Q: How does a small helical binder grip a site where greasy methionine and leucine side chains lie among positive charges and polar loops? The target is an Smr domain-containing protein from Bacteroidota, possibly just one domain of it.

Target sequence: MEQERYDIEKDKNDFVYWFFSEGPRGRIKKGVRFRHMPDVGKNAFNLAFGDWEDSTKSLDDRVVSNNGDHLKVLHSVAEAVREFMNLWPDAVLHVRGSTSSRTRLYQMGIASFWKEISQEFEIWGKEGKEWGPFKKGVNYGEFLLFKKIN

Starting 68-residue minibinder: MDDQELYKEMLEIASEIFKNLGDFEFVKEKFKKMDSIFLLILDKLSDKQLEKGMYLYFKIEQFIEENE

Computed backbone of the complex, before any changes:
Amino acid sequence: MEQERYDIEKDKNDFVYWFFSEGPRGRIKKGVRFRHMPDVGKNAFNLAFGDWEDSTKSLDDRVVSNNGDHLKVLHSVAEAVREFMNLWPDAVLHVRGSTSSRTRLYQMGIASFWKEISQEFEIWGKEGKEWGPFKKGVNYGEFLLFKKIN
Amino acid sequence: MDDQELYKEMLEIASEIFKNLGDFEFVKEKFKKMDSIFLLILDKLSDKQLEKGMYLYFKIEQFIEENE
């Protein structure tokens, strides 16, 4: 069963997308930010999402707002990823949460939407010090996501 | 092992945590068990079960974060 998503907007900066989460804790602006990491690789980007503060142009990715809409939020993030990867098809996204719980949140999203995202993307996870193709149920600390070759 | 039995066990662990918030080491130990179970069944739960599990998971995690 497909999860609903929020309507996402791309900022003038191609590296930021935003949407509004709505739930019992109110209306919360969320941001999805892709940050170029040229020191890691030519096409390397970091993916982060969290609460977006317009006045500081900053992302709070340390706290989960717990607005009763986790799956809808994660589906919205997945759509932002899809849109970014359409603009930057050679990008390699590095995904690691600022906390272990934020990393688990990303994993929950990957696992929940696996059927959708694995058709277009390669997803790798880092278990300890070793990278390998993503497997459900493995305790990962970091992920890589990129478009399938050919 | 039945994924629905594991889900029920995960909810029982969450209940134990909420009944014992004054014992911080107990909370942390039980949360590790909760996380392990949740990880195993993530792709087997209904959307409603998954959303409830995520709500409880992050509520307990926030408690842990606030108390070191």

A: It has to cover the nonpolar surface while finding partners for polar groups that lose their water. Initially, its second helix lies against target Arg104, Met108 and the Lys136 loop, while its third reaches Val64, His70, Leu71, Ser101 and Met108. All structures and binding effects here are computed, not measured. Each step changes the working design, meaning the best binder so far.

Q: Would p.Leu42Val, p.Asp47Pro, p.Tyr55Ser and p.Glu61Phe disrupt binding?

A: No, they are predicted to enhance it, and all four enter the working design. In helix 3, Phe61 trades glutamate's hydrogen bond to target Ser101 for broader packing against Ser100, Ser101 and Arg104. Binder Val42 still meets target Met108, and binder Glu51 gains a hydrogen bond to target His70. Pro47 and Ser55 give up hydrogen bonds to target Gln3 and Asn66, respectively. No single substitution can take the credit.

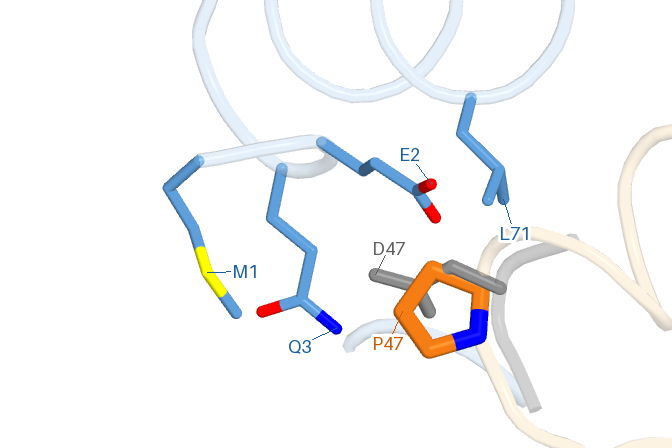
Binder p.Asp47Pro near target Glu2, Gln3 and Leu71, with the old side chain gray, the new one orange and target residues blue. Here and below, any dashes link polar atoms that lie close in one sampled model; only those that persist from model to model count as bonds in the text.

Q: If p.Ser55Asp and p.Lys59Glu were made, would binding suffer?

A: No, it is expected to hold steady. Both helix 3 positions only graze target Asn66, before and after, which may explain why the charge changes matter little. Neither is kept.

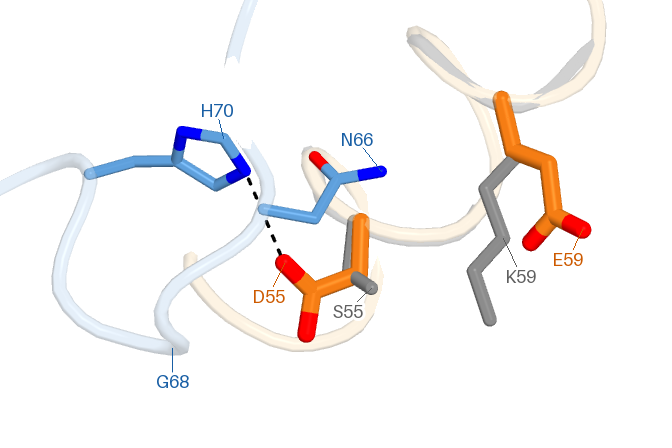
Binder p.Ser55Asp and p.Lys59Glu near target Asn66, Gly68 and His70.

Q: Should p.Asp35Asn, p.Leu40Tyr, p.Lys48Phe and p.Leu50Arg be considered a gain-of-binding combination?

A: No, predicted binding falls sharply, with no reliable placement of the binder. Asn35 lacks the charge that pairs with target Arg104, and Arg50 puts a charge where leucine covers target Leu71. Either could be costly.

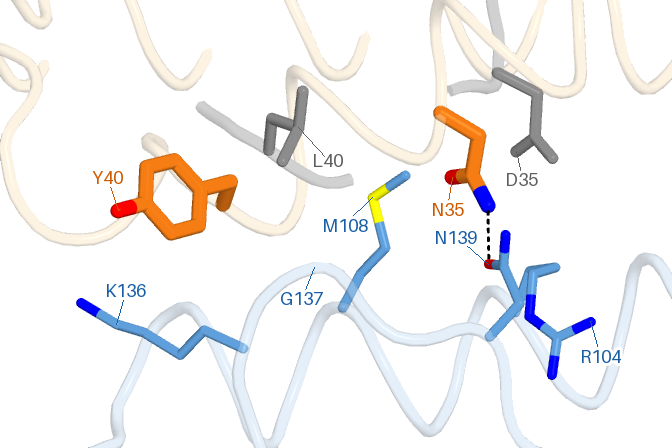
Binder p.Asp35Asn and p.Leu40Tyr near target Arg104, Gly137 and Asn139.

Q: Do p.Glu51Arg, p.Phe61Gln, p.Gln62Glu and p.Glu65Thr make it bind better?

A: No, modelled binding is far worse, and the bound arrangement is uncertain. Binder Glu51 hydrogen-bonds to the backbone of target Asp69, His70 and Leu71, at the start of a helix. Exposed amide groups in such places suit a carboxylate, so arginine is a plausible culprit, though the other substitutions also alter contacting residues.

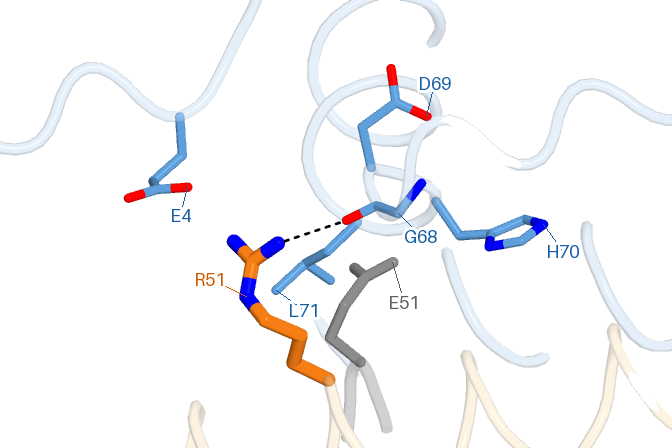
Binder p.Glu51Arg near target Asp69, His70 and Leu71.

Q: Would p.Lys48Asn, p.Glu51Thr, p.Phe58Ser and p.Phe61Tyr disrupt binding?

A: Yes, severe disruption is predicted, and no dependable complex emerges. Thr51 is probably too short to reach the target backbone, while Ser58 lacks the ring that nestles among target Val64, Leu105 and Met108.

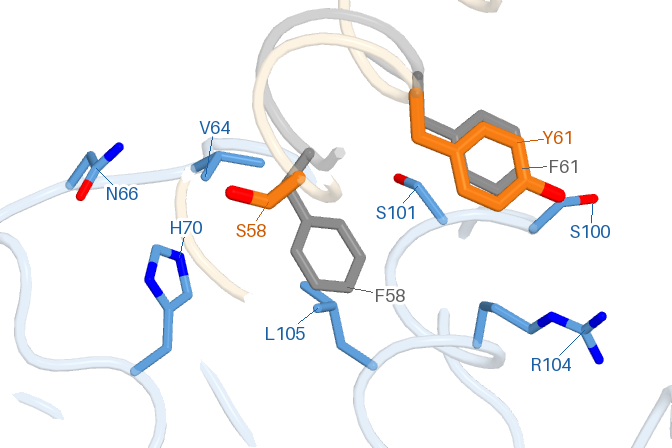
Binder p.Phe58Ser and p.Phe61Tyr near target Val64, Ser101, Arg104 and Leu105.

Q: With p.Phe61Ala and p.Glu65His, would binding suffer?

A: No, computed binding stays about level, and the working design stands. Ala61 gives up the ring's packing, and His65 loses glutamate's hydrogen bonds to target Ser100 and Ser101. The contacts do not explain why these losses are tolerated.

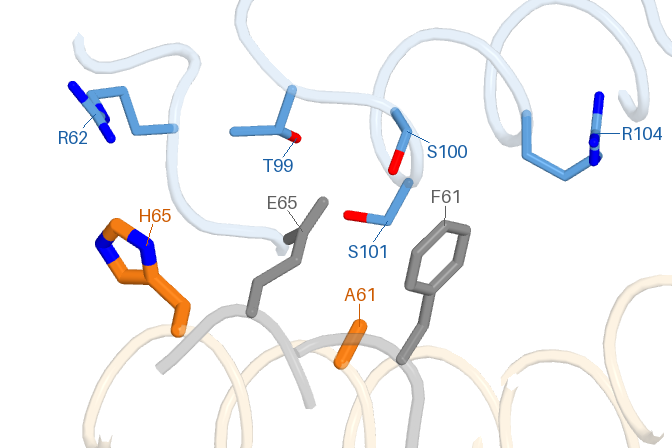
Binder p.Phe61Ala and p.Glu65His near target Arg62, Ser100 and Ser101.

Q: Should p.Lys48Ile, p.Leu50Trp, p.Glu51Leu and p.Phe58Leu count as a gain in binding?

A: No, they bring a large predicted loss and no trustworthy bound structure. Leu51 cannot make glutamate's side-chain hydrogen bonds, Trp50 may crowd target Leu71, and Leu58 may underfill the space the binder's ring occupies. Their effects cannot be separated.

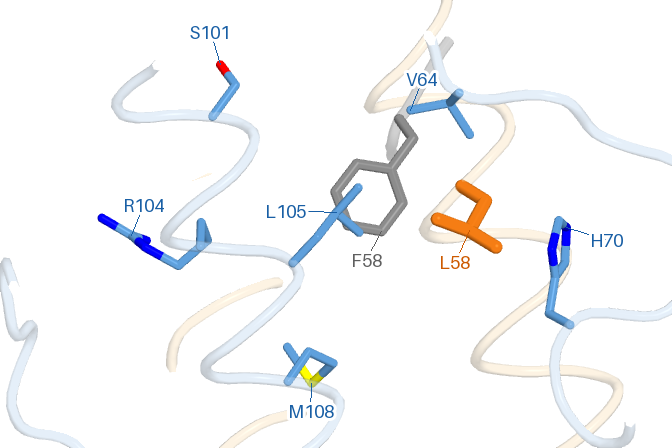
Binder p.Phe58Leu near target Val64, Leu105 and Met108.

Q: Quick question: do p.Asp35Ala and p.Lys48Asn improve binding?

A: No, binding is predicted to be much worse, with the binder's position unresolved. Binder Lys48 has no stable contact to lose, so suspicion falls on removing helix 2's Asp35, the salt-bridge partner of target Arg104.

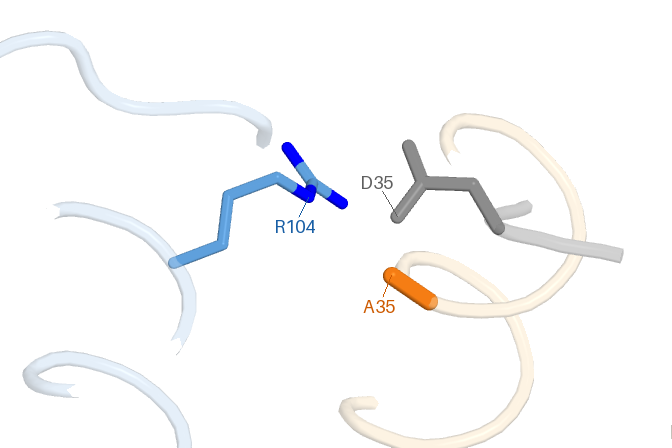
Binder p.Asp35Ala near target Arg104.

Q: Would p.Lys48Glu and p.Ser55Tyr disrupt binding?

A: Yes, modelled binding weakens. Binder position 48 remains without a lasting partner, while Tyr55 rests against target Asn66, which serine only brushes. Binder Tyr57 also gains a hydrogen bond to target Arg104. These added contacts leave the decline unexplained.

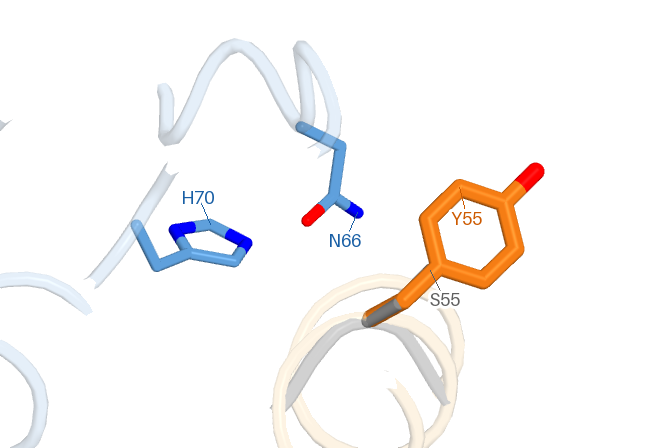
Binder p.Ser55Tyr near target Asn66 and His70.

Q: If p.Asp35Ala and p.Glu65Thr were made, would binding suffer?

A: Yes, it is expected to suffer badly, and the complex cannot be placed with confidence. The original side chains engage target Arg104 and the Ser100–Ser101 pair, respectively. Since the binder tolerates histidine at 65 alongside Ala61, losing Asp35 is the likelier cause, although threonine may carry its own cost in a helix.

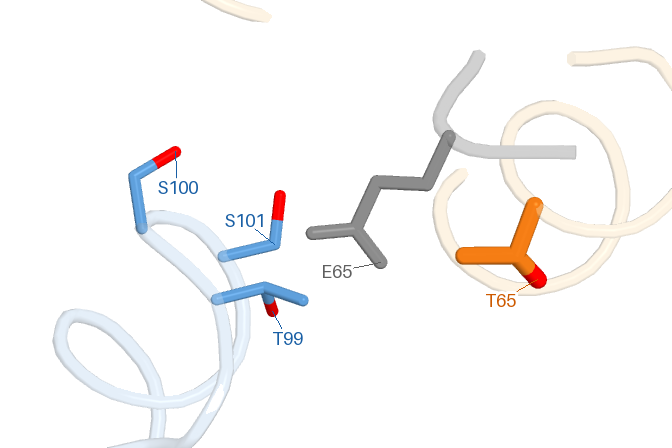
Binder p.Glu65Thr near target Thr99, Ser100 and Ser101.

Q: Should p.Leu39Met with p.Lys44Glu be considered a gain-of-binding variant?

A: Yes, it gains predicted binding and becomes the working design. In helix 2, Glu44 forms a salt bridge with target Lys136, where lysine offers only a like charge. Met39 shifts its packing from target Arg104, Gln107 and Gly137 to Met108, and binder Leu40 gains a backbone hydrogen bond to target Lys136. Either substitution may drive the gain. Binder Asp35 swaps its salt bridge for a hydrogen bond to target Asn139, so that particular bridge appears dispensable.

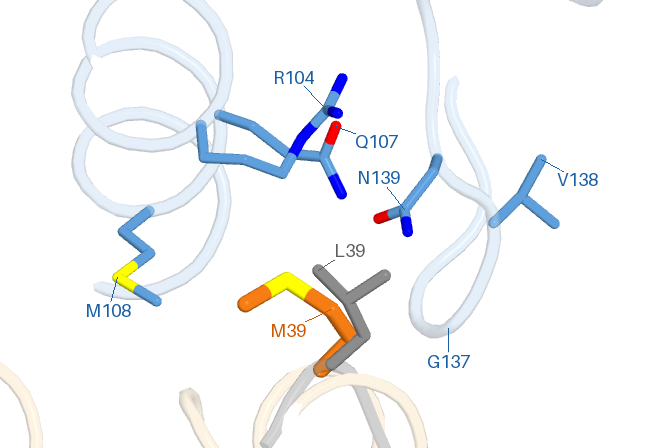
Binder p.Leu39Met near target Arg104, Met108 and Gly137.

Q: Do p.Val42Trp and p.Met54Leu make it bind better?

A: No, computed binding goes down. Trp42 adds target Met108 to valine's contacts with Ala111 and Ser112, and Leu54 keeps methionine's partners, target His70, Leu71 and Met108. However, binder Leu40 and Glu44 lose their links to target Lys136. The bulky ring may nudge helix 2 out of place.

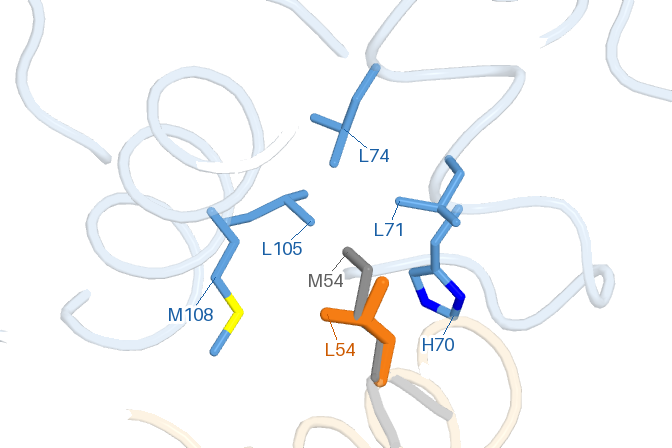
Binder p.Met54Leu near target His70, Leu71 and Met108.

Q: Would p.Leu40Asn, p.Met54Trp, p.Gln62Tyr and p.Glu65Tyr disrupt binding?

A: Yes, the predicted loss is large, and the new contacts are too uncertain to read. Trp54 may be too big for the space between target His70, Leu71 and Met108. The tyrosines also replace side chains that hydrogen-bond to the target backbone at Val64, Ser100 and Ser101.

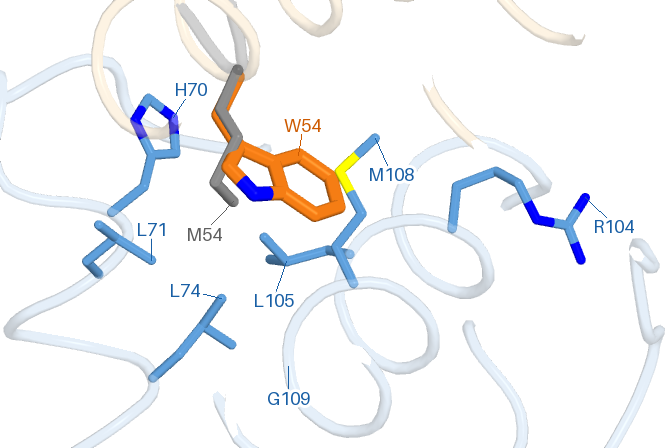
Binder p.Met54Trp, laid onto the working design's pose, near target His70, Leu71 and Met108.

Q: With p.Phe61Asp and p.Gln62Gly, would binding suffer?

A: Yes, modelled binding drops steeply. Asp61 hydrogen-bonds to target Ser101 but loses the ring's packing, and Gly62 lets go of target Val64. Given the earlier tolerance of Ala61, ring loss alone seems insufficient. The new charge, the missing glutamine or glycine's tendency to loosen helices may matter more.

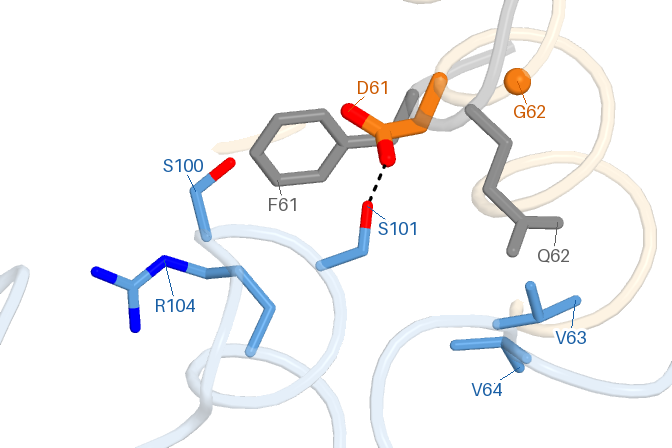
Binder p.Phe61Asp and p.Gln62Gly near target Val64, Ser101 and Arg104.

Q: Should p.Leu40Lys, p.Val42Met, p.Met54Ser and p.Ser55Gln count as a gain in binding?

A: No, they are predicted to lose binding. Ser54 hydrogen-bonds to target His70 but no longer covers Leu71, perhaps a poor trade on a nonpolar patch. Lys40 and Gln55 drop hydrogen bonds to target Lys136 and Asn66, respectively, while Met42 shifts from target Ala111 and Ser112 to Met108.

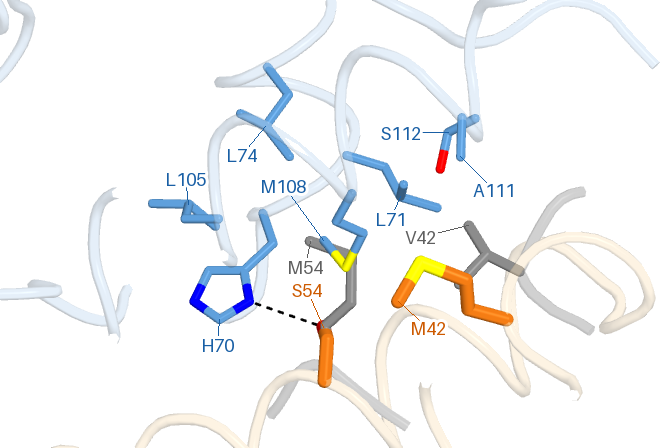
Binder p.Met54Ser and p.Val42Met near target His70, Leu71, Met108 and Ser112.

Q: Quick question: do p.Met39Leu and p.Phe61Tyr improve binding?

A: No, expected binding is far worse. Leu39 leaves target Met108 for Arg104 and Gly137, and binder Asp35 switches from target Asn139 back to Arg104. Tyr61 keeps the ring's packing and adds a hydrogen bond to target Ser100. These shifts do not clearly account for so large a loss.

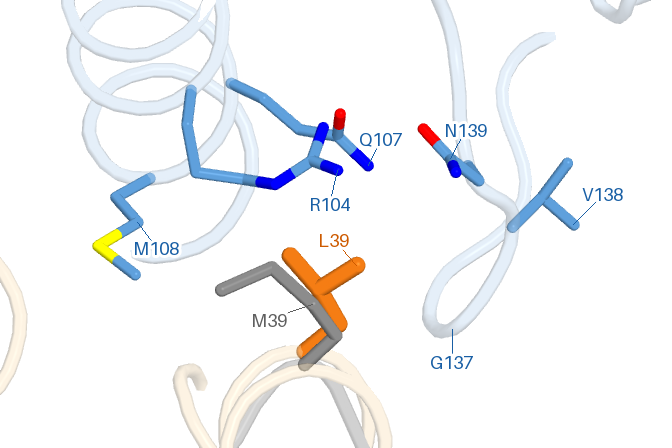
Binder p.Met39Leu near target Arg104, Met108 and Gly137.

Q: Would p.Leu40Ile and p.Ser55Phe disrupt binding?

A: Yes, computed binding is greatly reduced. Ile40 keeps the backbone bond to target Lys136, but Phe55 merely leans on target Asn66, with which the working design's serine now forms a hydrogen bond. Binder Val42 and Met54 also lose packing. Together with the Tyr55 result, this suggests that a ring fits poorly here.

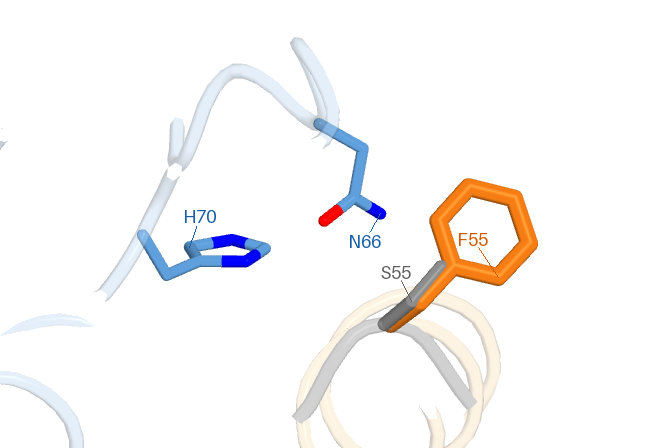
Binder p.Ser55Phe near target Asn66 and His70.

Q: If p.Asp35Glu, p.Asp43Asn, p.Met54Lys and p.Phe61Tyr were made, would binding suffer?

A: Yes, heavily in the prediction, which settles on no convincing arrangement. Asn43 removes a charge paired with target Lys136, and Lys54 would push a charge against target Leu71 and Met108. Both are plausible causes, but neither is isolated.

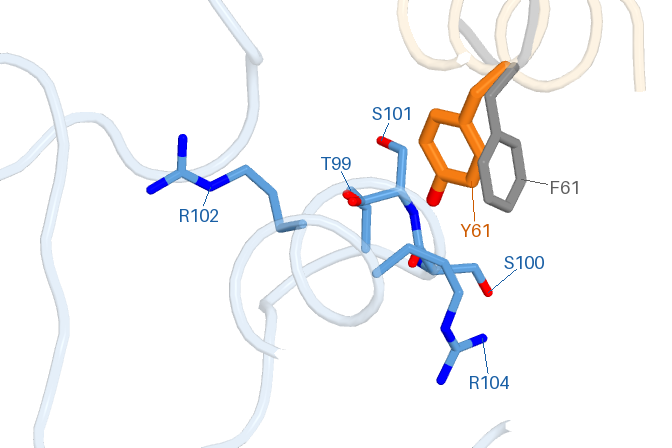
Binder p.Phe61Tyr, laid onto the working design's pose, near target Ser100, Ser101 and Arg104.

Q: Should p.Phe38Met with p.Lys59Glu be considered a gain-of-binding variant?

A: Yes, predicted binding rises, and both are kept. In helix 2, Met38 lies against target Met108 as phenylalanine does. Binder Met39 gains packing with target Arg104, while binder Val42 leaves target Ala111 and Ser112. Binder position 59 has no persistent contact either way, so a better fit from flexible methionine is a reasonable, unproven explanation.

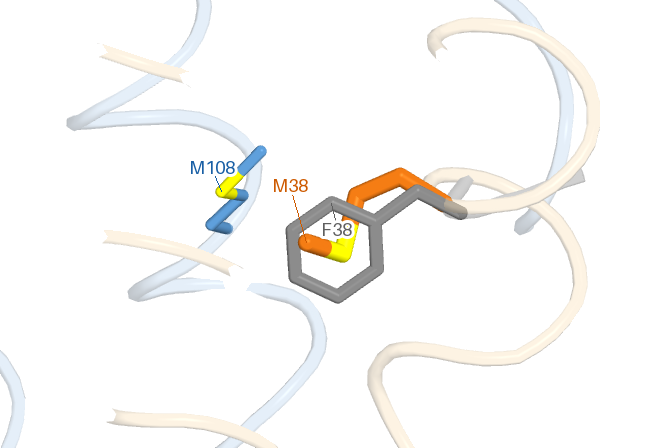
Binder p.Phe38Met near target Met108.

Q: Which design is best overall?

A: This last one, whose modelled interface is confident and whose predicted binding is far better than the starting design's. It carries p.Phe38Met, p.Leu39Met, p.Leu42Val, p.Lys44Glu, p.Asp47Pro, p.Tyr55Ser, p.Lys59Glu and p.Glu61Phe.

Final sequence: MDDQELYKEMLEIASEIFKNLGDFEFVKEKFKKMDSIMMLIVDELSPKQLEKGMSLYFEIFQFIEENE

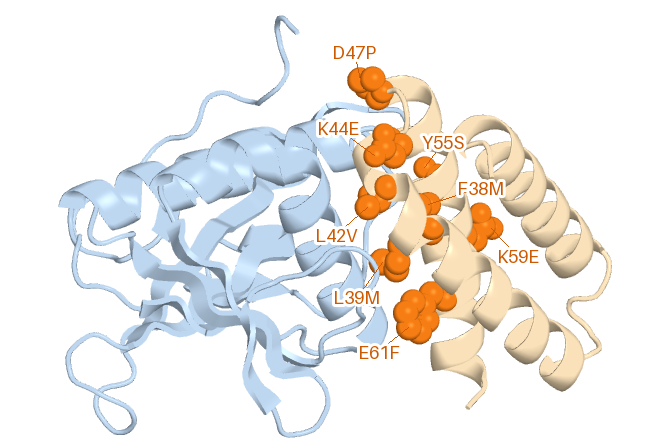
The final complex, with the target pale blue, the binder pale orange and side chains that differ from the start as orange spheres.

Q: What does this target want from a binder?

A: The predictions favor a well-fitted nonpolar cluster of binder Met38, Met39, Val42, Met54, Tyr57 and Phe58 around target Met108, with binder Leu50 covering target Leu71. Around it they favor acids: binder Glu51 at the target's Asp69–Leu71 backbone, Asp43 and Glu44 beside target Lys136, and Asp35 near target Asn139. Along helix 3, small polar Ser55 suits target Asn66, and Gln62 reaches target Val64. Binder Phe61 and Glu65 meet target Ser100 and Ser101, though an alanine and histidine pair does about as well.

Because the substitutions come in groups, rules for single positions remain inferences. The predictions disfavor combinations that replace binder Asp35, Glu51, Met54, Phe58 or Gln62, put charge or tryptophan into the nonpolar cluster, or place a ring at 55 or tyrosine at 61.